Designing a minibinder against a CinA domain protein

The target is a CinA domain protein from Desulfovibrionales, or possibly one domain of it: MIKNIVPSIGNILVEKGWTMGTAESCTGGLVAATLTDFSGSSAWFSGAVIAYSNEIKMSLLQVPESVIIEHGAVSEPTVRAMAQGVCKTLNVNAGISISGIAGPSGGTRDKPVGTVWMGWHVNGKTSAEKYIFSGDRMNVKQQSLQTVLEKLLEILKRS

The starting binder has 89 residues: MSPAERRVGRMLRRHPNGLAEVKALLEQGDYKAAAKKLVGLLRLIESQEADQFATRAKDAKSPEELSRVAREMERFLLGLVEDYERRNR

Structure prediction before any mutation:
């Protein structure tokens, strides 16, 4: 549950002397807002980039133009670059990224509504994963919040 | 200038030969390459239609069907460029 996940993330980051940031597209800053609801989060959370446009993904997160051209914004190479980019831009040790199609429109057969790519860049190592969530726009965003933080905690425990 | 117009202008500046290259590919009958390039240009301007066009091109069952998808994409993009040029010239 979020109430246990966020403090656990924070405790590990503080113990390691690390900070984190978020690169958010479809969640619109929901992850950052959730993290900052916990008192003391300023000790380990540095900030977020809400990369709601491809221009911002390229300019602030250094997503290569060729990645956008070839794969689009909702893709593995894009979220890998976003996670790496947010760590570089914010000078943090852990970065998460989220890019997806929350709906109700925008889906295709290959990328249906509910498709969300997530990335994690932690201590120099990058991983990414695709999910297809059910429900309306808010359900997709809430599931993205839960999933990206659960996975971050797993990665931090093994780091 | 609207965000959409700004994105079209930026695409034209970064890819000044992009539309000419598409036209040449279509004339050569290389509809797969034309469609791929058109999808990329539409992604740069953040067109909501880009991924739908990409899926239609991928699903095309014949060169004739792929040609129709590619020419529809070209017409759509040219419409956006013409609107941009009309408002900014």
């Amino acid at each position: 549950m979020i109430k246990n996940i966020v403090p656990s993330i924070g405790n590990i980051l503080v113990e390691k002397g690390w900070t984190m940031g978020t690169a958010e597209s479809c969640t619109g800053g929901l992850v950052a807002a959730t993290l900052t609801d916990f008192s003391g989060s300023s000790a380990w959370f540095s900030g977020a980039v809400i990369a709601y446009s491809n221009e911002i993904k390229m300019s602030l997160l250094q997503v290569p133009e060729s990645v956008i051209i070839e794969h689009g914004a909702v893709s593995e190479p894009t979220v890998r670059a976003m996670a790496q980019g947010v760590c570089k831009t914010l000078n943090v040790n852990a970065g998460i990224s989220i890019s997806g199609i929350a709906g109700p429109s925008g889906g295709t057969r290959d990328k249906p509504v509910g498709t969300v790519w997530m990335g994690w860049h932690v201590n120099g190592k990058t991983s990414a994963e695709k999910y297809i969530f059910s429900g309306d726009r808010m359900n997709v965003k809430q599931q993205s919040l839960q999933t990206v933080l659960e996975k971050l905690l797993e990665i931090l425990k093994r780091s | 200038m609207s965000p959409a117009e700004r994105r079209v202008g930026r695409m034209l500046r970064r890819h000044p030969n992009g539309l000419a290259e598409v036209k040449a590919l279509l004339e050569q009958g290389d509809y797969k390459a034309a469609a791929k390039k058109l999808v990329g240009l539409l992604r740069l301007i953040e067109s909501q239609e880009a991924d739908q066009f990409a899926t239609r091109a991928k699903d095309a069952k014949s060169p004739e069907e792929l040609s129709r998808v590619a020419r529809e994409m070209e017409r759509f993009l040219l419409g956006l460029v013409e609107d941009y040029e009309r408002r900014n010239r």

The site combines a helical face, where Ile68 and Ile69 lie among the acidic Glu55, Glu65 and Glu70, with a loop carrying Arg109, Asp110 and Lys111. From the binder's first helix and the following loop, Arg10 pairs with target Glu55, while Arg14 and His15 engage target Glu65. Arg43 and Leu44 of binder helix 3 cover the isoleucines, and binder Glu46 lies against target Ser53 and Asn54. On binder helix 4, Lys58 and Asp59 form salt bridges to target Asp110 and Arg109, respectively.

All structures and binding outcomes here are predictions, with no measured affinities behind them. Every mutation is in the binder, and each variant is built on and compared with the running best, initially the starting design.

1. Glu46 to Asp with Leu80 to Tyr leaves predicted binding about the same. The shorter loop residue lets go of target Ser53 and Asn54, but binder Ser47 picks up a hydrogen bond to Asn54, which may compensate. Position 80, in helix 5, has no lasting target contact in either form. Neither mutation is kept.

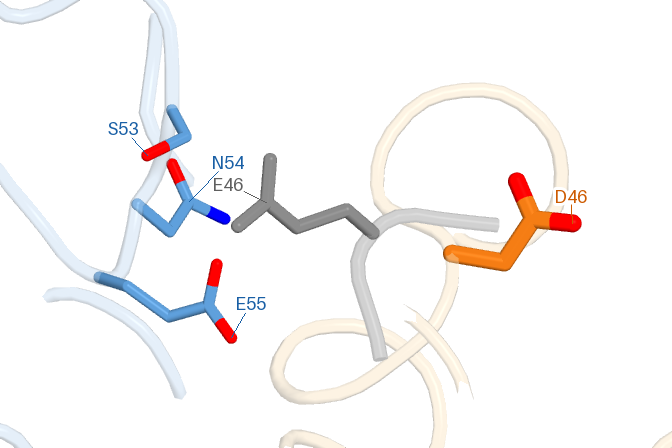
Glu46 to Asp, with the old side chain in gray, the new one in orange, and target Ser53, Asn54 and Glu55 in blue. Here and below, any dashes link polar atoms that lie close in one sampled model; only those that persist from model to model count as bonds in the text.

2. Arg10 to Lys with Gly40 to Trp makes predicted binding far weaker. The model cannot place this variant reliably, so its contacts are unknown. In the running best, Arg10 pairs with target Glu55, and Gly40 in helix 3 just grazes target Ile69. An indole may not fit there, although the lysine could also contribute.

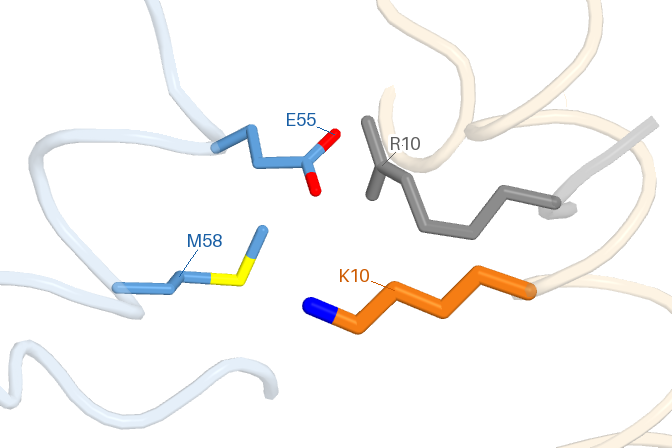
Arg10 to Lys, shown with target Glu55 and Met58.

3. With Gly40 to Tyr and Arg43 to Lys, the design is much less likely to bind, by the model, and again has no dependable placement. Arg43 normally rests on target Ile68 and Gly72 and hydrogen-bonds to the backbone of Ile69 and Glu70. Lysine keeps the charge without the broad guanidinium group, but a large ring at position 40 is the suspect shared with the previous variant.

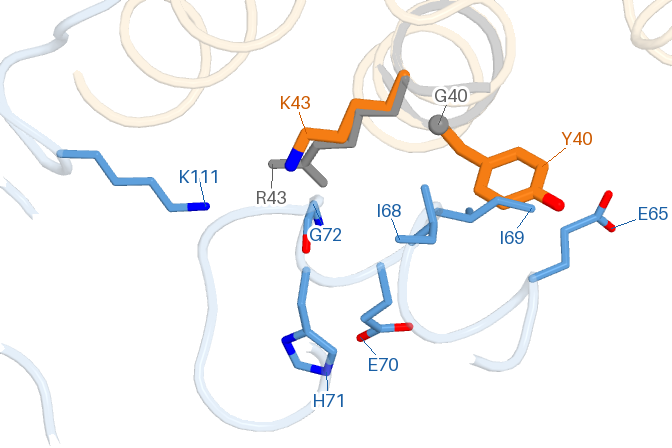
Arg43 to Lys and Gly40 to Tyr, overlaid on the earlier design's pose, with target Glu65, Ile68 through Gly72, and Lys111.

4. Ala4 to Arg and Glu46 to Gln produce no appreciable change in predicted binding. Glutamine has glutamate's reach and preserves both the packing against target Ser53 and Asn54 and the hydrogen bond to the Asn54 backbone, suggesting that the charge is dispensable. Position 4, in helix 1, stays out of the interface. The starting design remains the running best.

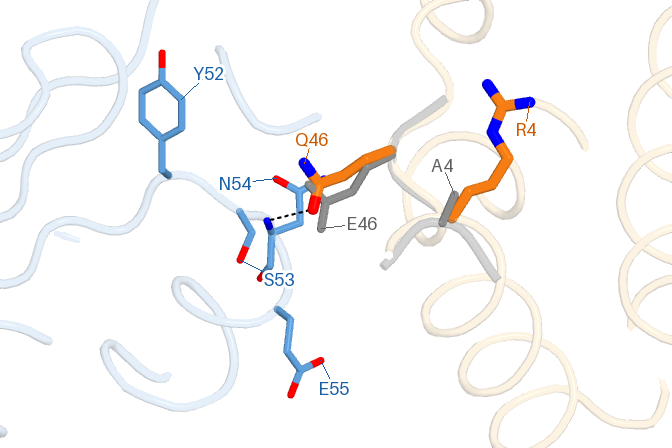
Glu46 to Gln and Ala4 to Arg, with target Tyr52 through Glu55.

5. Arg10 to Phe with Asp51 to Glu gives stronger predicted binding. The phenyl ring gives up arginine's salt bridge but still lies against target Glu55 and now reaches Met58, a good nonpolar partner. In helix 4, Asp51 only brushes target Thr108 and Lys111, whereas the longer glutamate forms a salt bridge with Lys111. Either mutation could be responsible, and both pass into the new running best.

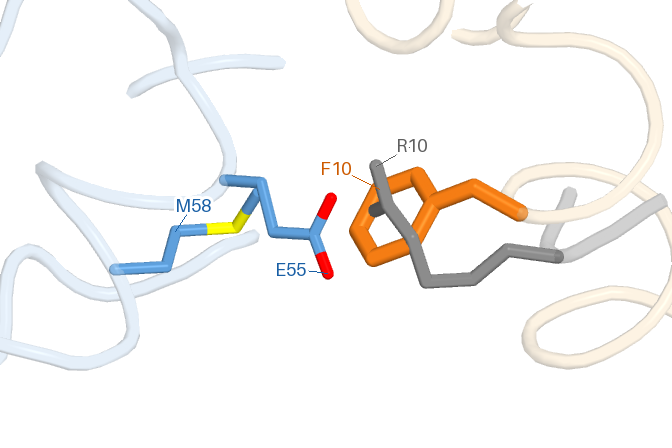
Arg10 to Phe, shown with target Glu55 and Met58.

6. After His15 to Gly and Thr55 to Glu, predicted binding is much weaker. Glycine removes the loop's hydrogen bond and packing with target Glu65. Binder position 55, previously in glancing contact with the target loop, gains a salt bridge, packing and a backbone hydrogen bond at target Arg109, but binder Glu51 loses target Lys111. The new contacts apparently do not repay the losses, and glycine may also loosen the binder's loop.

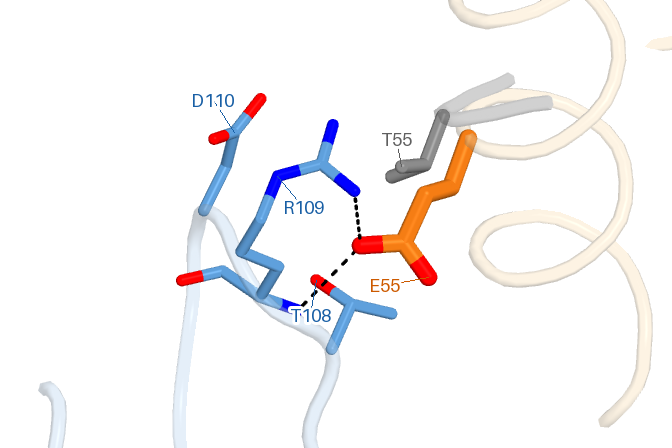
Thr55 to Glu, with target Thr108, Arg109 and Asp110.

7. Arg43 to Phe with Glu46 to Asp is about as likely to bind as the running best, by the model. Phenylalanine loses the hydrogen bonds to the backbone of target Ile69 and Glu70 but still covers Ile68, His71 and Gly72, and it removes a positive charge near target Lys111. Here Asp46 holds on to target Ser53 and Asn54, with added hydrogen bonding to Asn54. Gains and losses may cancel, and the pair is not adopted.

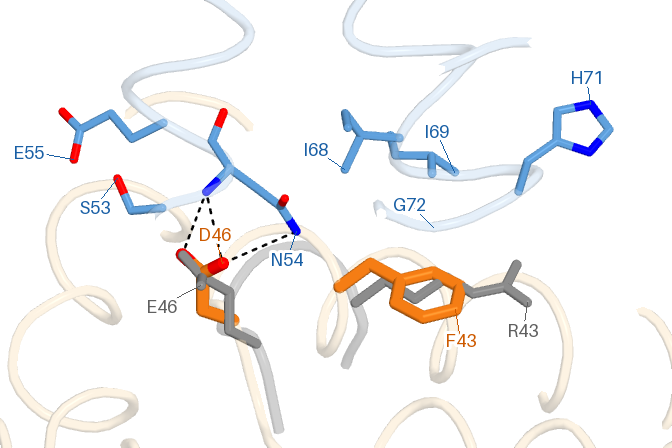
Arg43 to Phe and Glu46 to Asp, with target residues including Ser53, Asn54, Ile68, His71 and Gly72.

8. Combining Arg14 to Glu with Gly40 to Tyr sharply weakens predicted binding. There is no trustworthy complex to inspect, but the first mutation replaces a salt-bridge partner of target Glu65 with a like charge. The second again puts bulk near target Ile69. Crowding at position 40 would fit variants 2 and 3 too, though none tests it alone.

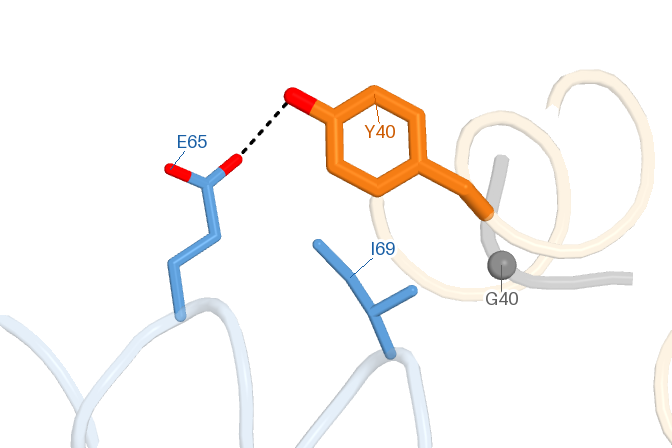
Gly40 to Tyr, shown with target Glu65 and Ile69.

9. Phe10 to Asp and Leu44 to Phe make the design far less likely to bind, by the model. Aspartate trades ring packing on target Glu55 and Met58 for a negative charge beside Glu55. Leu44 fits against target Met58, Glu65 and Ile69, while phenylalanine retains only Glu65. Packing also lapses between binder His15 and target Glu65, and between binder Arg43 and target Ile68. Repulsion and poorer nonpolar fit are both plausible causes.

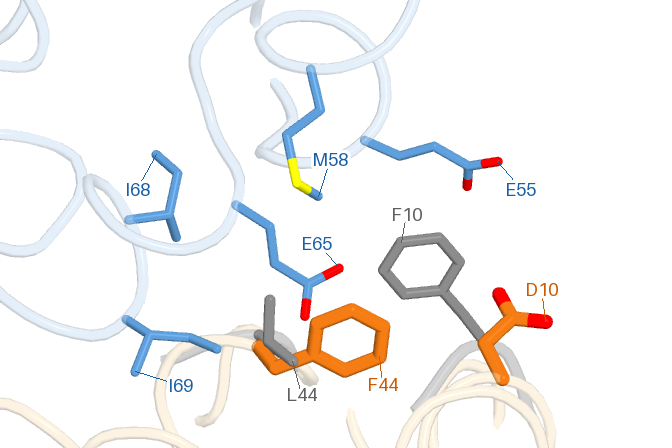
Leu44 to Phe and Phe10 to Asp, with target Glu55, Met58, Glu65, Ile68 and Ile69.

10. With Phe10 to Arg and Asp83 to Glu, predicted binding is essentially unchanged. The restored arginine only skims target Glu55, Met58 and Glu65, and position 83 in helix 5 stays off the target. Binder Glu51 loses its salt bridge, while binder Gln52 gains a hydrogen bond to the backbone of target Gly107. This cautions against treating either the ring or that salt bridge as essential. Variant 5 remains the running best.

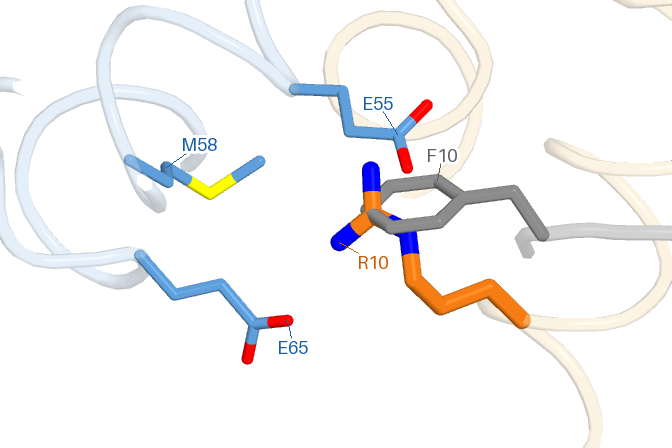
Phe10 to Arg, with target Glu55, Met58 and Glu65.

11. Phe10 to Trp with Glu46 to Gln holds predicted binding about level. Tryptophan keeps the contact with target Met58 but not Glu55, and glutamine again reproduces glutamate's contacts. Binder Gln52 gains the hydrogen bond to target Gly107 as binder His15 loses packing against target Glu65. Position 10 seems to accept several large side chains, but neither mutation is carried forward.

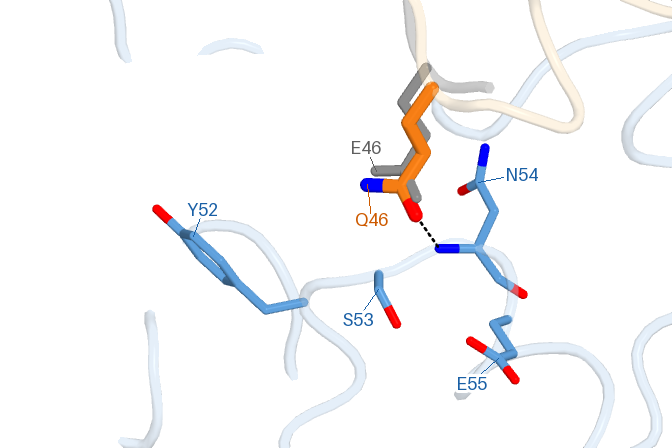
Glu46 to Gln, with target Tyr52 through Glu55.

12. Glu51 to Gln and Asp59 to Asn leave predicted binding far weaker. These amides preserve size while removing charge from helix 4. Gln51 settles against target Thr108 instead of pairing with Lys111, and Asn59 scarcely reaches target Arg109. The salt bridge from binder Lys58 to target Asp110 also disappears, suggesting that charge pairing holds this helix against the loop.

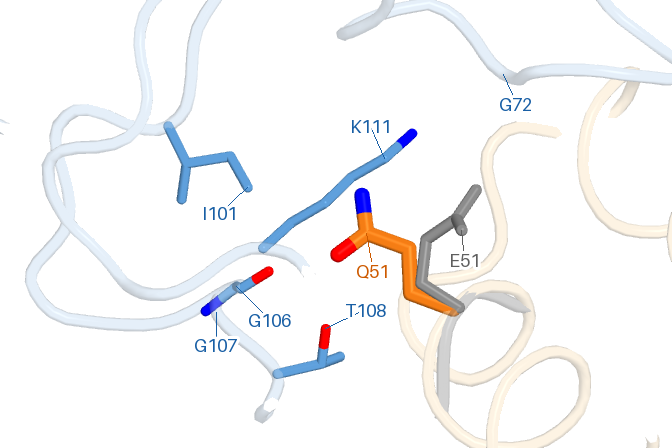
Glu51 to Gln, with target residues including Gly107, Thr108 and Lys111.

13. Shortening both Glu46 to Asp and Glu51 to Asp makes the design less likely to bind, by the model. Asp51 still pairs with target Lys111, but Asp46 releases target Ser53 and Asn54. Binder Ser47 and Gln48 find target Asn54 and Gly106, respectively, while packing is lost between binder Phe10 and target Glu55 and between binder His15 and target Glu65. Since Asp46 is tolerated in variants 1 and 7, suspicion falls on Asp51 or the combination.

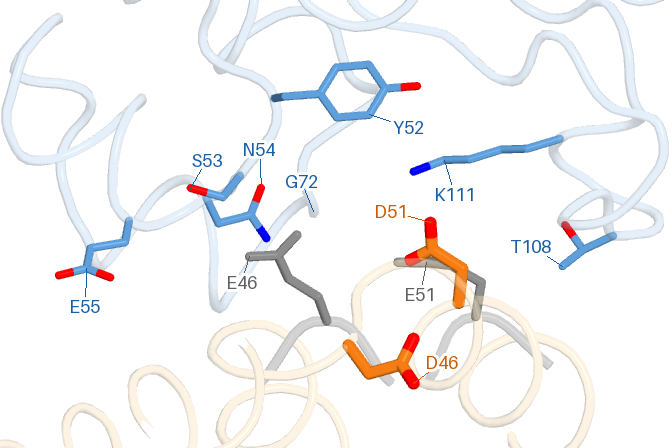
Glu46 to Asp and Glu51 to Asp, with target residues including Ser53, Asn54, Thr108 and Lys111.

14. For His15 to Val with Arg43 to Ile, predicted binding is much weaker. Valine cannot replace histidine's hydrogen bond and loses touch with target Glu65. Isoleucine keeps the main-chain hydrogen bond to target Asn54 but none of arginine's contacts from Ile68 through Gly72, much of which phenylalanine preserves in variant 7. New contacts from binder Met11, Arg14 and Leu44 apparently cannot compensate, especially as Phe10 leaves target Met58 and Glu51 leaves target Lys111.

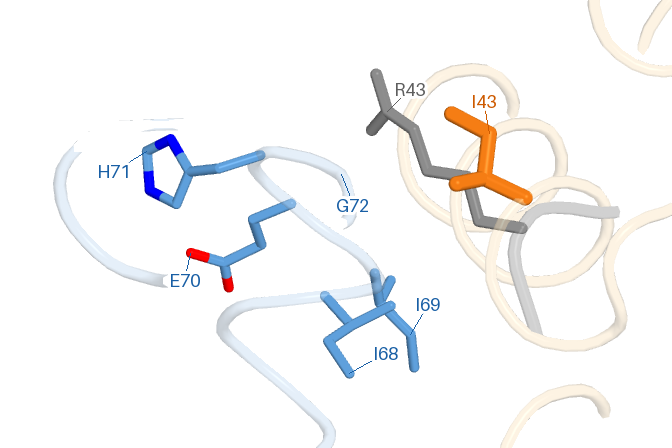
Arg43 to Ile, with target Ile68 through Gly72.

15. Glu51 to Asp with Lys58 to His weakens predicted binding. Histidine relieves the like-charge approach to target Arg109 but gives up lysine's salt bridge to target Asp110. Asp51 again retains target Lys111. The lost bridge is the visible cost, although the similar outcome of variant 13 suggests that the shorter acid may matter too.

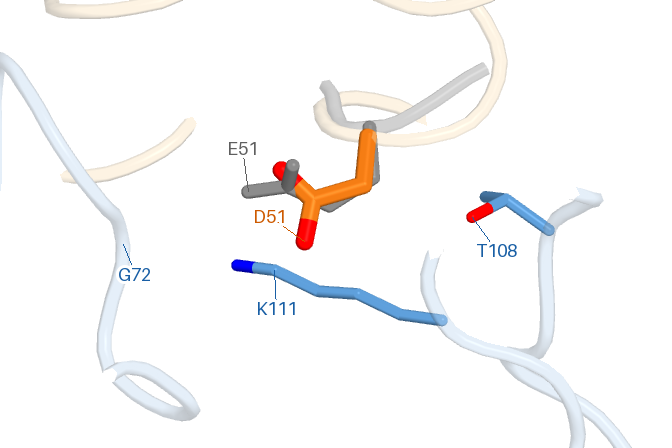
Glu51 to Asp, with target Gly72, Thr108 and Lys111.

16. A variant carrying Glu51 to Pro and Asp59 to Asn is far less likely to bind, by the model. The salt bridges to target Lys111 and Arg109 vanish, and binder Arg43 and Leu44 lose their packing against target Ile68 and Ile69, respectively. Proline may distort helix 4, but variant 12 suggests that losing these acids is damaging enough.

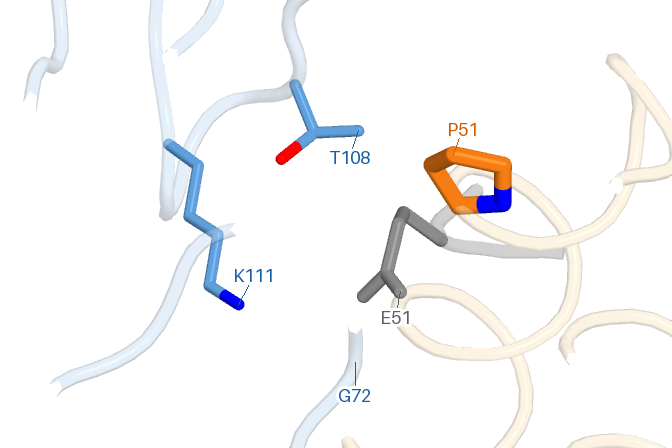
Glu51 to Pro, with target Gly72, Thr108 and Lys111.

17. Arg7 to His with Phe76 to Glu strengthens predicted binding and becomes the running best. In helix 1, His7 lightly brushes target Ser53, where arginine has no persistent contact. Position 76, in helix 5, engages the target in neither form. Binder Arg14 adds packing against target Glu65, but these small changes do not clearly explain the gain or show which mutation supplies it.

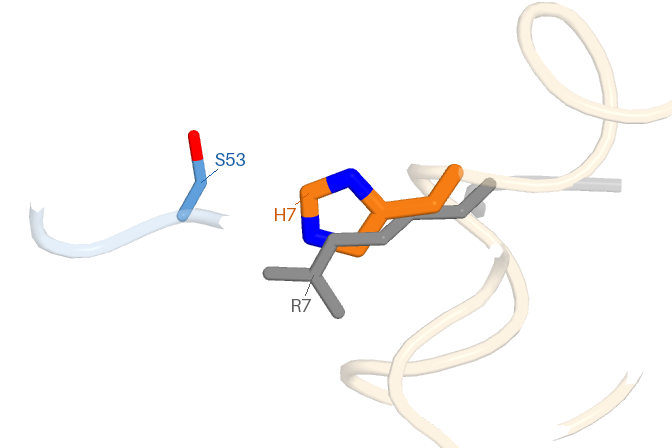
Arg7 to His, shown with target Ser53.

The overall best is variant 17, which carries Arg7 to His, Arg10 to Phe, Asp51 to Glu and Phe76 to Glu. Its interface is modelled with confidence, and its predicted binding is far stronger than that of the starting design.

Its sequence is: MSPAERHVGFMLRRHPNGLAEVKALLEQGDYKAAAKKLVGLLRLIESQEAEQFATRAKDAKSPEELSRVAREMERELLGLVEDYERRNR

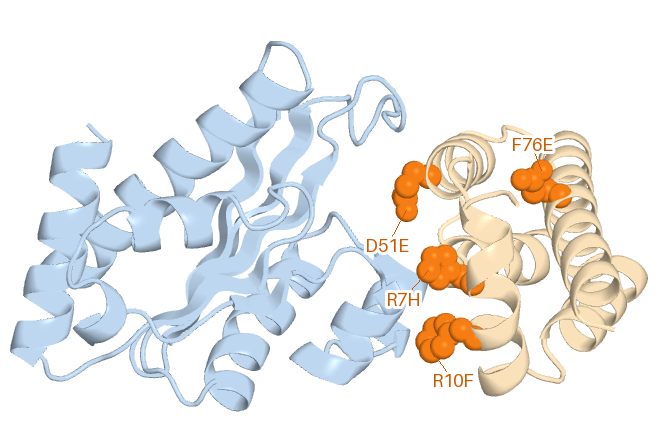
The final complex, with the target in pale blue, the binder in pale orange, and side chains that differ from the start as orange spheres.

Against the target's helical face, the predictions favor close packing bordered by polar partners for target Glu65, supplied by binder Arg14 and His15. Binder position 43 appears to need a side chain with reach and a flat end, arginine or phenylalanine, over target Ile68, His71 and Gly72. Binder Leu44 and Gly40 suit the surface around target Ile69. Binder position 10 carries phenylalanine against target Glu55 and Met58, though tryptophan and arginine are tolerated, and position 46 accepts glutamate, glutamine or, with less consistent contacts, aspartate.

Against the target's charged loop, the predictions favor complementary charges along one helix: binder Glu51, Lys58 and Asp59 opposite target Lys111, Asp110 and Arg109. Binder His7 and Glu76 are favored together, for unclear reasons. Because the mutations come in pairs, the warnings are inferences: avoid large rings at binder positions 40 and 44, acids facing target Glu55 or Glu65, a short branched residue at binder position 43, removal of His15, and shortening or neutralizing the charged side chains of helix 4 that meet the loop.